Scientist: The target is a bacterial DUF2218 domain-containing protein, possibly a single domain of it: MMKSTTQIETVEGKRIAKRLLNHWKHKFEVEETEIYSKILMPTATVTLTAQQQHLEVIIENQQDDVERLEQVVIDHLNRMAQQEFAANWTHQE

The starting minibinder is: SSEELKALARELRKKSLYLNGIAQKIKAKIRQSDSPGMRGELEGELAEVRAAQGVVAAEIEREFLPD

Backbone model:
């Protein structure tokens, strides 16, 4: 059980999170509020929160190997935004 | 179909949460163990749970992550 967090530099966080949520809602249960988009993947919960100059991404992983899901999430964010983001993940319990 | 994928995702998530709960309980017992023999048994049990978690992860790779 591990929590991964990154701050993606973008002023378009709300639009990007919406596109990702719409892309994945056909495979996973999703929750959307005015504050966050939440995606319930089988082994993790992904929460995206748009801020002024960042998109905060939190992955709550139910298994120890977090690197695959971190890569999947950033690859999809890159596709939704049509650019390549630098992601520095921090981990906490 | 979308409904079938979401149903499968929900079932896998239920199993993943269950396995994680078991793993956390075993980890807590290892942390509290004063006996090398007992700790070895508990580590064996944890490894079995991790193998089951690996089967779930492989199914996700196969069913959900091709695109």
């Amino acid at each position: 059980m591990m929590k991964s967090t990154t701050q993606i530099e973008t002023v378009e966080g709300k639009r990007i999170a919406k596109r990702l949520l719409n892309h994945w809602k056909h495979k996973f249960e999703v929750e959307e509020t005015e504050i966050y988009s939440k995606i319930l993947m089988p082994t993790a919960t992904v929460t995206l929160t748009a801020q002024q100059q960042h998109l905060e991404v939190i992955i709550e992983n139910q298994q120890d190997d977090v690197e695959r899901l971190e890569q999947v999430v950033i690859d999809h964010l890159n596709r939704m935004a049509q650019q390549e983001f630098a992601a520095n993940w921090t981990h906490q319990e | 179909s979308s409904e079938e994928l979401k149903a499968l995702a929900r079932e896998l998530r239920k199993k993943s949460l269950y396995l994680n709960g078991i793993a956390q309980k075993i980890k807590a017992k290892i942390r509290q163990s004063d006996s090398p023999g007992m700790r070895g048994e508990l580590e064996g049990e944890l490894a079995e749970v991790r193998a089951a978690q690996g089967v779930v992860a492989a199914e996700i790779e196969r069913e959900f992550l091709p695109d």

All structures and binding outcomes here are computed, and only experiments could confirm them.

What happens with glutamate in place of the binder's Gln24, a first-helix residue that just grazes the target's Met1?

Colleague: Predicted affinity is essentially unchanged. The glutamate hydrogen-bonds to the backbone of Met1, but a bond to a chain end, which is often mobile, may be worth little. The starting design remains the running best.

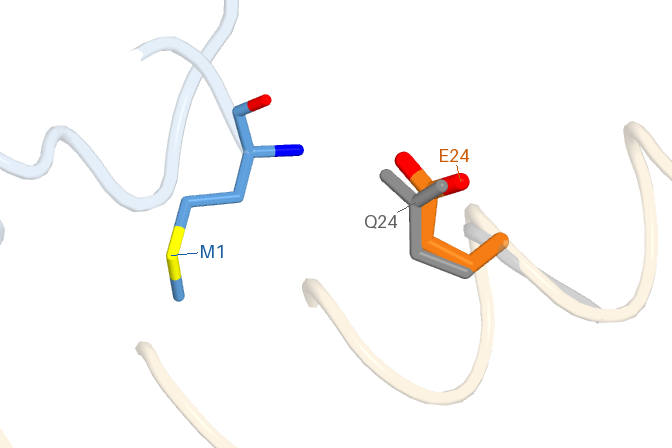
Glutamate in place of Gln24 near target Met1, with the old side chain gray, the new one orange and the target blue. These views use one predicted model apiece and draw its polar contacts as dashes; a bond that most other predictions lack is treated as absent in the text.

Scientist: One helical turn earlier, the binder's Asn20 rests against the target's Gln62. What about alanine in its place?

Colleague: The modelled interface improves, and this candidate becomes the running best, on which the next mutations are made. Alanine still touches Gln62, so the contacts don't explain the gain. It favors helices more than asparagine does and may steady this one.

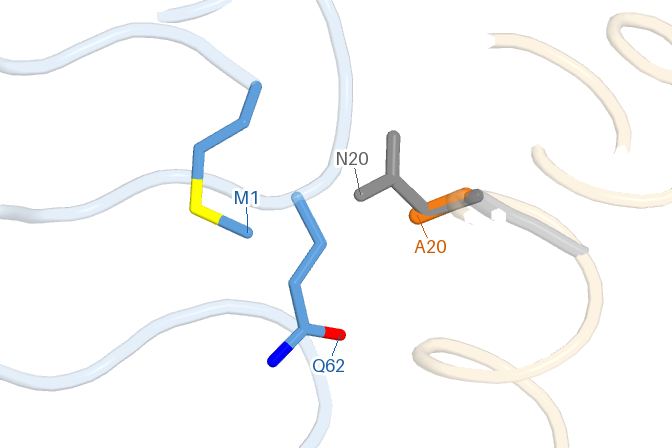
Alanine in place of Asn20, with target Met1 and Gln62.

Scientist: Lys6, early in the binder's first helix, lies along the target's loop residues His26, Lys27 and Phe28. How does phenylalanine fare in its place?

Colleague: Predicted affinity falls. The ring keeps the target's Lys27 and Phe28 and reaches Glu29, but leaves His26. A rigid ring probably follows this loop less well than a flexible chain.

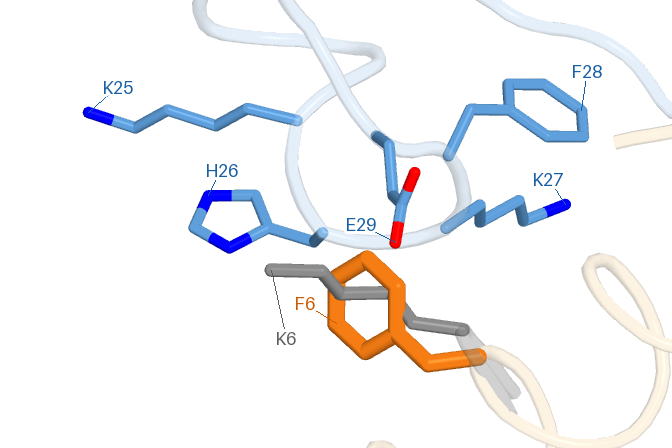
Phenylalanine in place of Lys6, beside target Lys25 through Glu29.

Scientist: And serine in place of Leu65, which sits in the binder's tail and touches Val72 on a target helix?

Colleague: That candidate is expected to be a much weaker binder. Serine's backbone bonds to the target's Lys27, but the Val72 contact disappears. The binder's Phe64 loses its own bond to that lysine, while Leu12 and Ile60 part from the target's Pro42 and Thr43, respectively. Leucine likely provides a hydrophobic anchor that a small polar residue cannot.

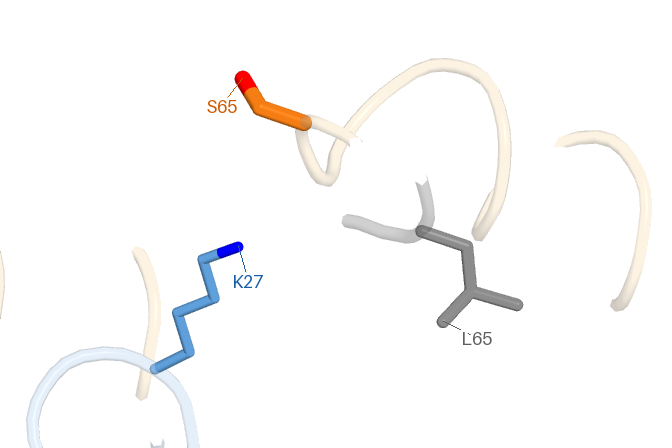
Serine in place of Leu65 near target Lys27, with the old binder overlaid on the new pose.

Scientist: In the binder's second helix, Glu61 leans on the target's Arg68 and forms a salt bridge with it. What does proline do in its place?

Colleague: The modelled interface deteriorates sharply. Proline makes no lasting target contact. Polar contacts appear elsewhere, but the binder's Leu5 and Lys6 lose the target's Lys27, and Leu12 loses Pro42. Lacking a backbone amide hydrogen, proline may distort the helix and shift how the binder sits.

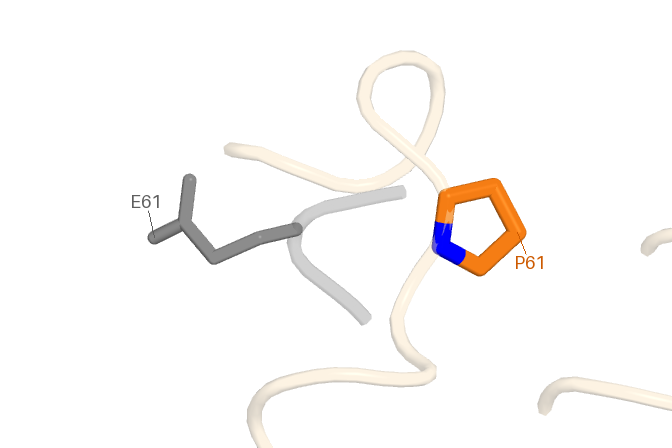
Proline in place of Glu61, with the old binder overlaid on the new pose.

Scientist: In the running best, the terminal Asp67 only brushes the target's His23, Lys27, His76 and Arg79. What comes of isoleucine in its place?

Colleague: It gives a poorer predicted binder. Isoleucine retains just a faint contact with Arg79. Such light contacts explain little, though a negative charge may suit a neighborhood containing lysine and arginine.

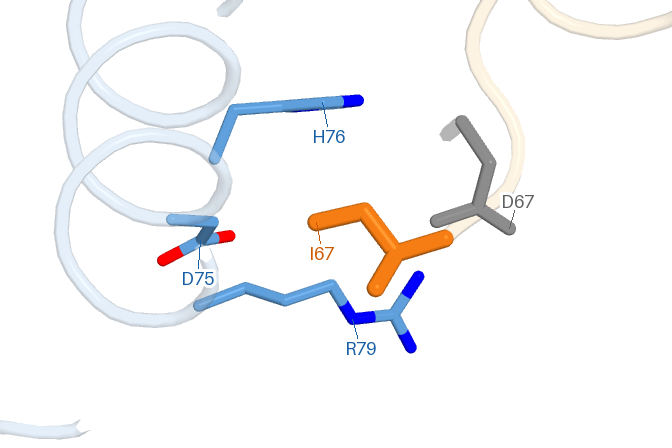
Isoleucine in place of Asp67 near target Asp75, His76 and Arg79, with the old binder overlaid on the new pose.

Scientist: The binder's Phe64 ends the second helix, nestling against the target's Lys27 and Phe28 and bonding to that lysine through its backbone. What about isoleucine in its place?

Colleague: The candidate is about level by the score, so phenylalanine stays. Isoleucine keeps the backbone bond and the Phe28 contact. The binder's Leu65 and Pro66 gain backbone bonds to the target's Lys27, perhaps offsetting packing lost by its Lys6, Leu12 and Ile60.

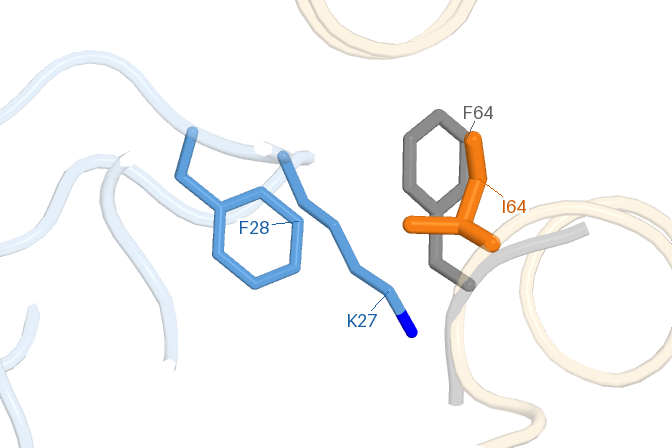
Isoleucine in place of Phe64, with target Lys27 and Phe28.

Scientist: And tyrosine in place of Phe64, against those same target residues?

Colleague: Predicted affinity holds steady, and the running best stands. Tyrosine reproduces both the packing and the backbone bond, so its hydroxyl seems neither to help nor to obstruct.

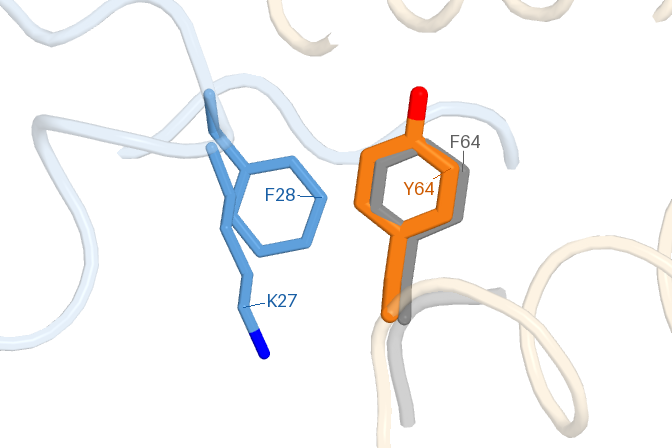
Tyrosine in place of Phe64, with target Lys27 and Phe28.

Scientist: Back at the target's His26, Lys27 and Phe28, what happens with tryptophan in place of the binder's Lys6?

Colleague: Predicted affinity falls steeply. Tryptophan hydrogen-bonds to the backbone of the target's Lys25 and covers Lys27, Phe28 and Glu29, yet it gives up His26, as phenylalanine did. The larger ring probably fits this loop even less well, despite the added bond.

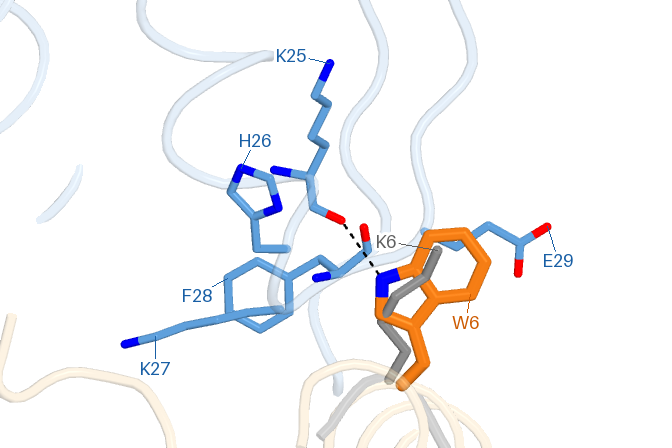
Tryptophan in place of Lys6, beside target Lys25 through Glu29.

Scientist: Gln53, in the binder's second helix, meets the target's Gln63 through packing and a backbone hydrogen bond. How does threonine do in its place?

Colleague: It is far inferior by the score. Threonine still touches Gln63, but without the bond. The binder's Ser16 gains bonds to Gln63 and leaves the target's Thr43, the binder's Arg50 loses its salt bridge to Asp64, and Leu12 comes off Pro42. Threonine branches close to the backbone, which is awkward in a helix and may disturb the surrounding fit.

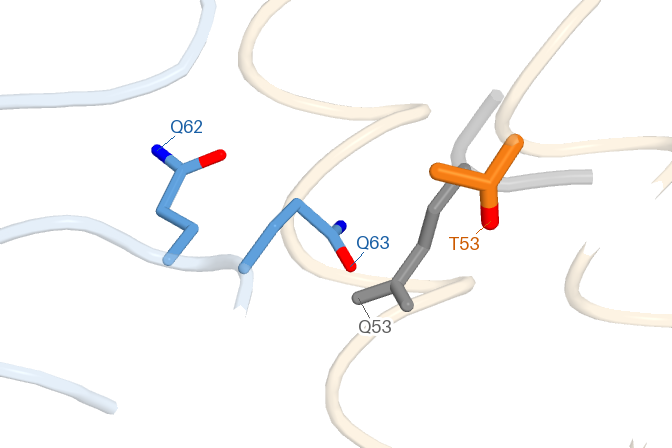
Threonine in place of Gln53, with target Gln62 and Gln63.

Scientist: What about methionine in place of the binder's Lys6, along the target loop from His26 to Phe28?

Colleague: This is a comparable predicted binder, and lysine is retained. Methionine holds the target's His26 and Lys27 but not Phe28, and the binder's Arg10 loses its salt bridge to Glu29. Set beside the aromatic candidates, this suggests that a slim, flexible chain reaching His26 matters more than the charge.

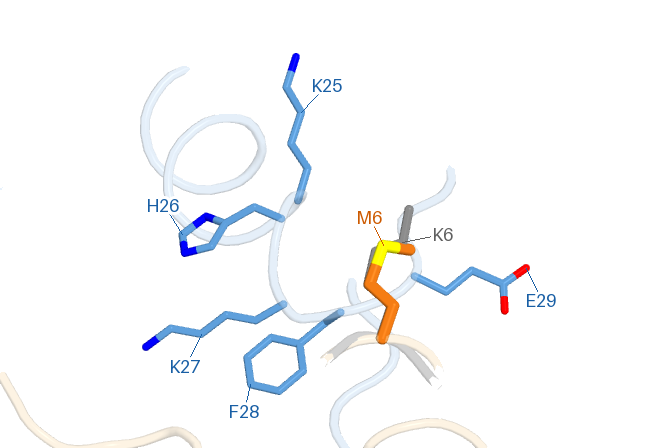
Methionine in place of Lys6, beside target Lys25 through Glu29.

Scientist: Leu17, in the binder's first helix, sits against the target's Gln62. What does serine do in its place?

Colleague: The modelled interface is about as good as before, so the mutation isn't carried forward. Serine hydrogen-bonds to Gln62, and that polar partner may accept a bond about as readily as packing.

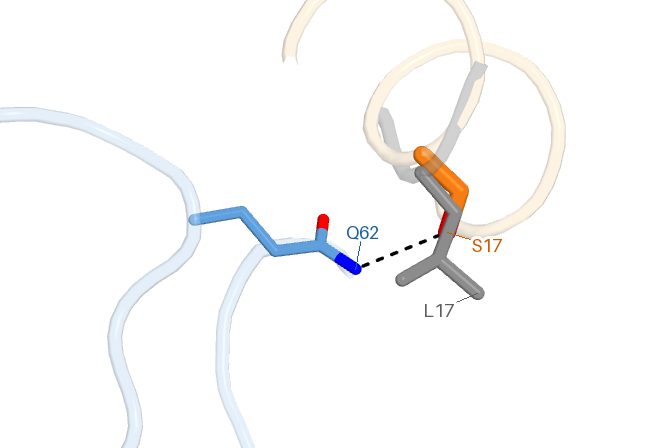
Serine in place of Leu17, with target Gln62.

Scientist: Arg13, on the same binder helix, touches the target's Leu40 and Pro42 and hydrogen-bonds to Thr45 and the backbones of Met41 and Ala44. What about isoleucine in its place?

Colleague: The candidate is expected to be a far weaker binder. Its placement on the target is too uncertain for new contacts to be described. Isoleucine has neither arginine's reach nor its side-chain hydrogen-bond donors, so the mutation likely removes a central anchor.

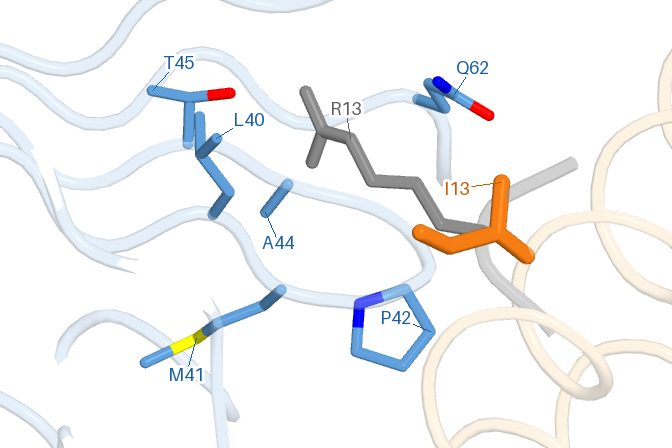
Isoleucine in place of Arg13, with target Leu40, Met41, Pro42, Ala44 and Thr45.

Scientist: Ile60, in the binder's second helix, contacts the target's loop residues Pro42 and Thr43. How does phenylalanine fare in its place?

Colleague: Predicted affinity rises, and this mutation joins Ala20 in the running best. The ring keeps those contacts and extends to the target's Phe28, Met41 and Leu69, while the binder's Ala9 now meets Pro42. It appears to fill a hydrophobic hollow that isoleucine only partly occupies.

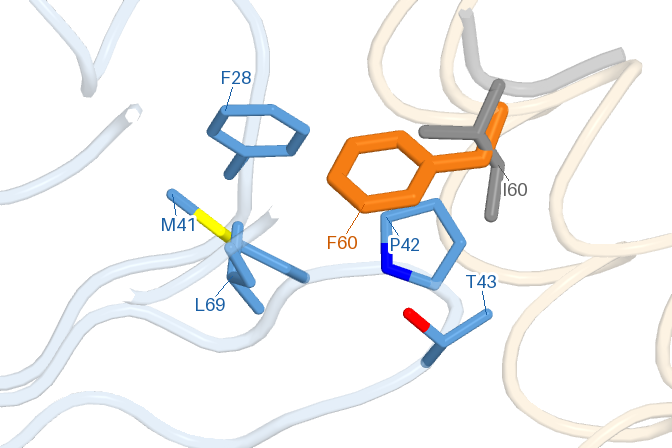
Phenylalanine in place of Ile60, among target Phe28, Met41, Pro42, Thr43 and Leu69.

Scientist: Next door, what happens with tryptophan in place of Glu61, the binder's salt-bridge partner for the target's Arg68?

Colleague: The score shows no real difference, so glutamate stays. Tryptophan lies across the target's Arg68, Leu69 and Val72. The binder's Phe64 gains Pro42, while Phe60 loses Leu69. New packing may compensate for the missing salt bridge, which suggests that proline's trouble here involves more than lost charge.

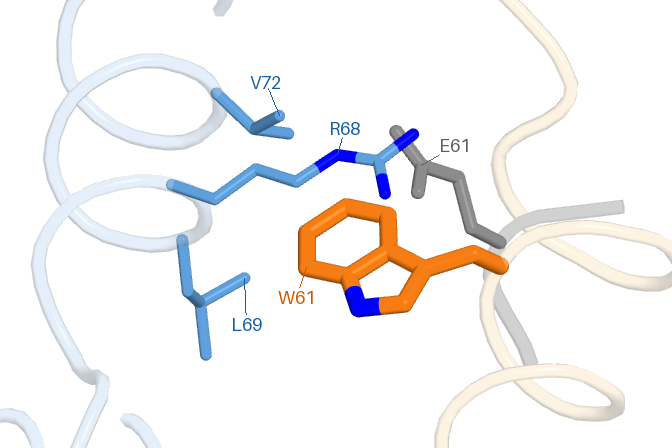
Tryptophan in place of Glu61, with target Arg68, Leu69 and Val72.

Scientist: And tyrosine in place of the binder's Phe60, amid the target's Phe28, Met41, Pro42, Thr43 and Leu69?

Colleague: The modelled interface deteriorates greatly. Tyrosine keeps only Phe28 and Pro42. Its hydroxyl probably lacks room or a hydrogen-bond partner in this largely nonpolar hollow, whereas binder position 64 tolerates the same addition.

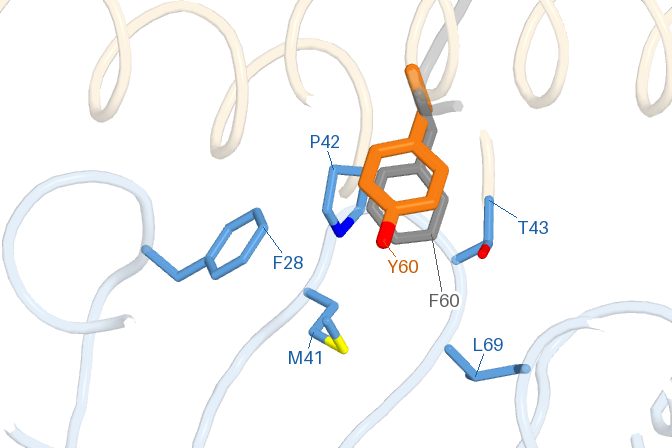
Tyrosine in place of Phe60, among target Phe28, Met41, Pro42, Thr43 and Leu69.

Scientist: What about leucine in place of the binder's Arg13, which bonds to the target's Met41, Ala44 and Thr45?

Colleague: That is a much poorer predicted binder. Leucine touches only the target's Pro42 and makes none of those bonds. The binder's Lys6 also slips off the target's His26 and Lys27, and Arg10 no longer lies against Glu29. As with isoleucine, hydrophobic bulk seems unable to replace arginine's polar network.

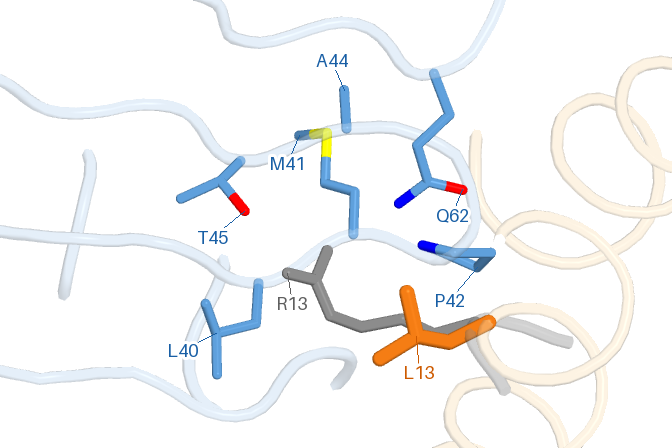
Leucine in place of Arg13, with target Leu40, Met41, Pro42, Ala44 and Thr45.

Scientist: Glu4, near the start of the binder's first helix, has no consistent contact with the target. What does glutamine do in its place?

Colleague: Predicted affinity hardly moves, and the running best is unchanged. Glutamine doesn't engage the target either, so the charge here probably matters little.

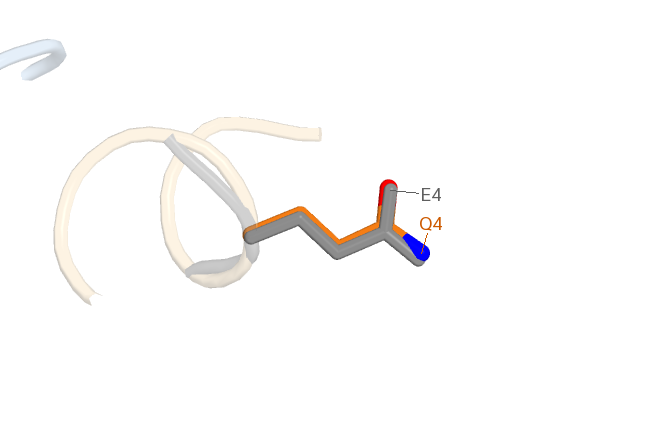
Glutamine in place of Glu4, with no target residue near enough to show.

Scientist: And methionine in place of the binder's Leu17, which rests on the target's Gln62?

Colleague: It is expected to bind about equally well, so leucine remains. Methionine merely skims Gln62. Together with the serine candidate, that suggests close packing here contributes little.

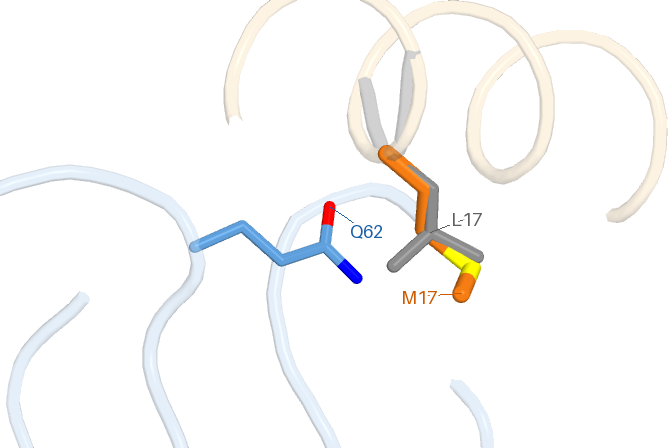
Methionine in place of Leu17, with target Gln62.

Scientist: Which design is best overall?

Colleague: The one with alanine in place of Asn20 and phenylalanine in place of Ile60. It is far superior to the start by the score, and its interface is predicted with confidence: SSEELKALARELRKKSLYLAGIAQKIKAKIRQSDSPGMRGELEGELAEVRAAQGVVAAEFEREFLPD

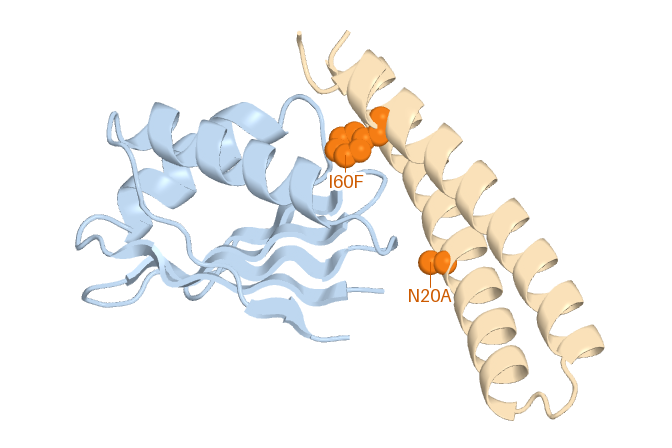
The final complex, with the target pale blue, the binder pale orange, and the Ala20 and Phe60 side chains as orange spheres.

Scientist: So what does this target want from a binder?

Colleague: The predictions favor a binder that holds the target's loop around Pro42 with both polar and hydrophobic contacts. Arginine at binder position 13 supplies the hydrogen bonds, and phenylalanine at 60 fills the space toward the target's Phe28 and Leu69. In support, they favor leucine at 65 against the target's Val72, glutamine at 53 beside its Gln63, and flexible lysine or methionine at 6 along its His26. Alanine at 20 and aspartate at 67 are also preferred, for less certain reasons.

Binder positions 4, 17, 24 and 64 tolerate the mutations tried, and 61 accepts glutamate or tryptophan. The predictions argue against aromatic rings at 6, aliphatic replacements at 13, threonine at 53, a ring hydroxyl at 60, proline at 61, a small polar residue at 65 and isoleucine at 67.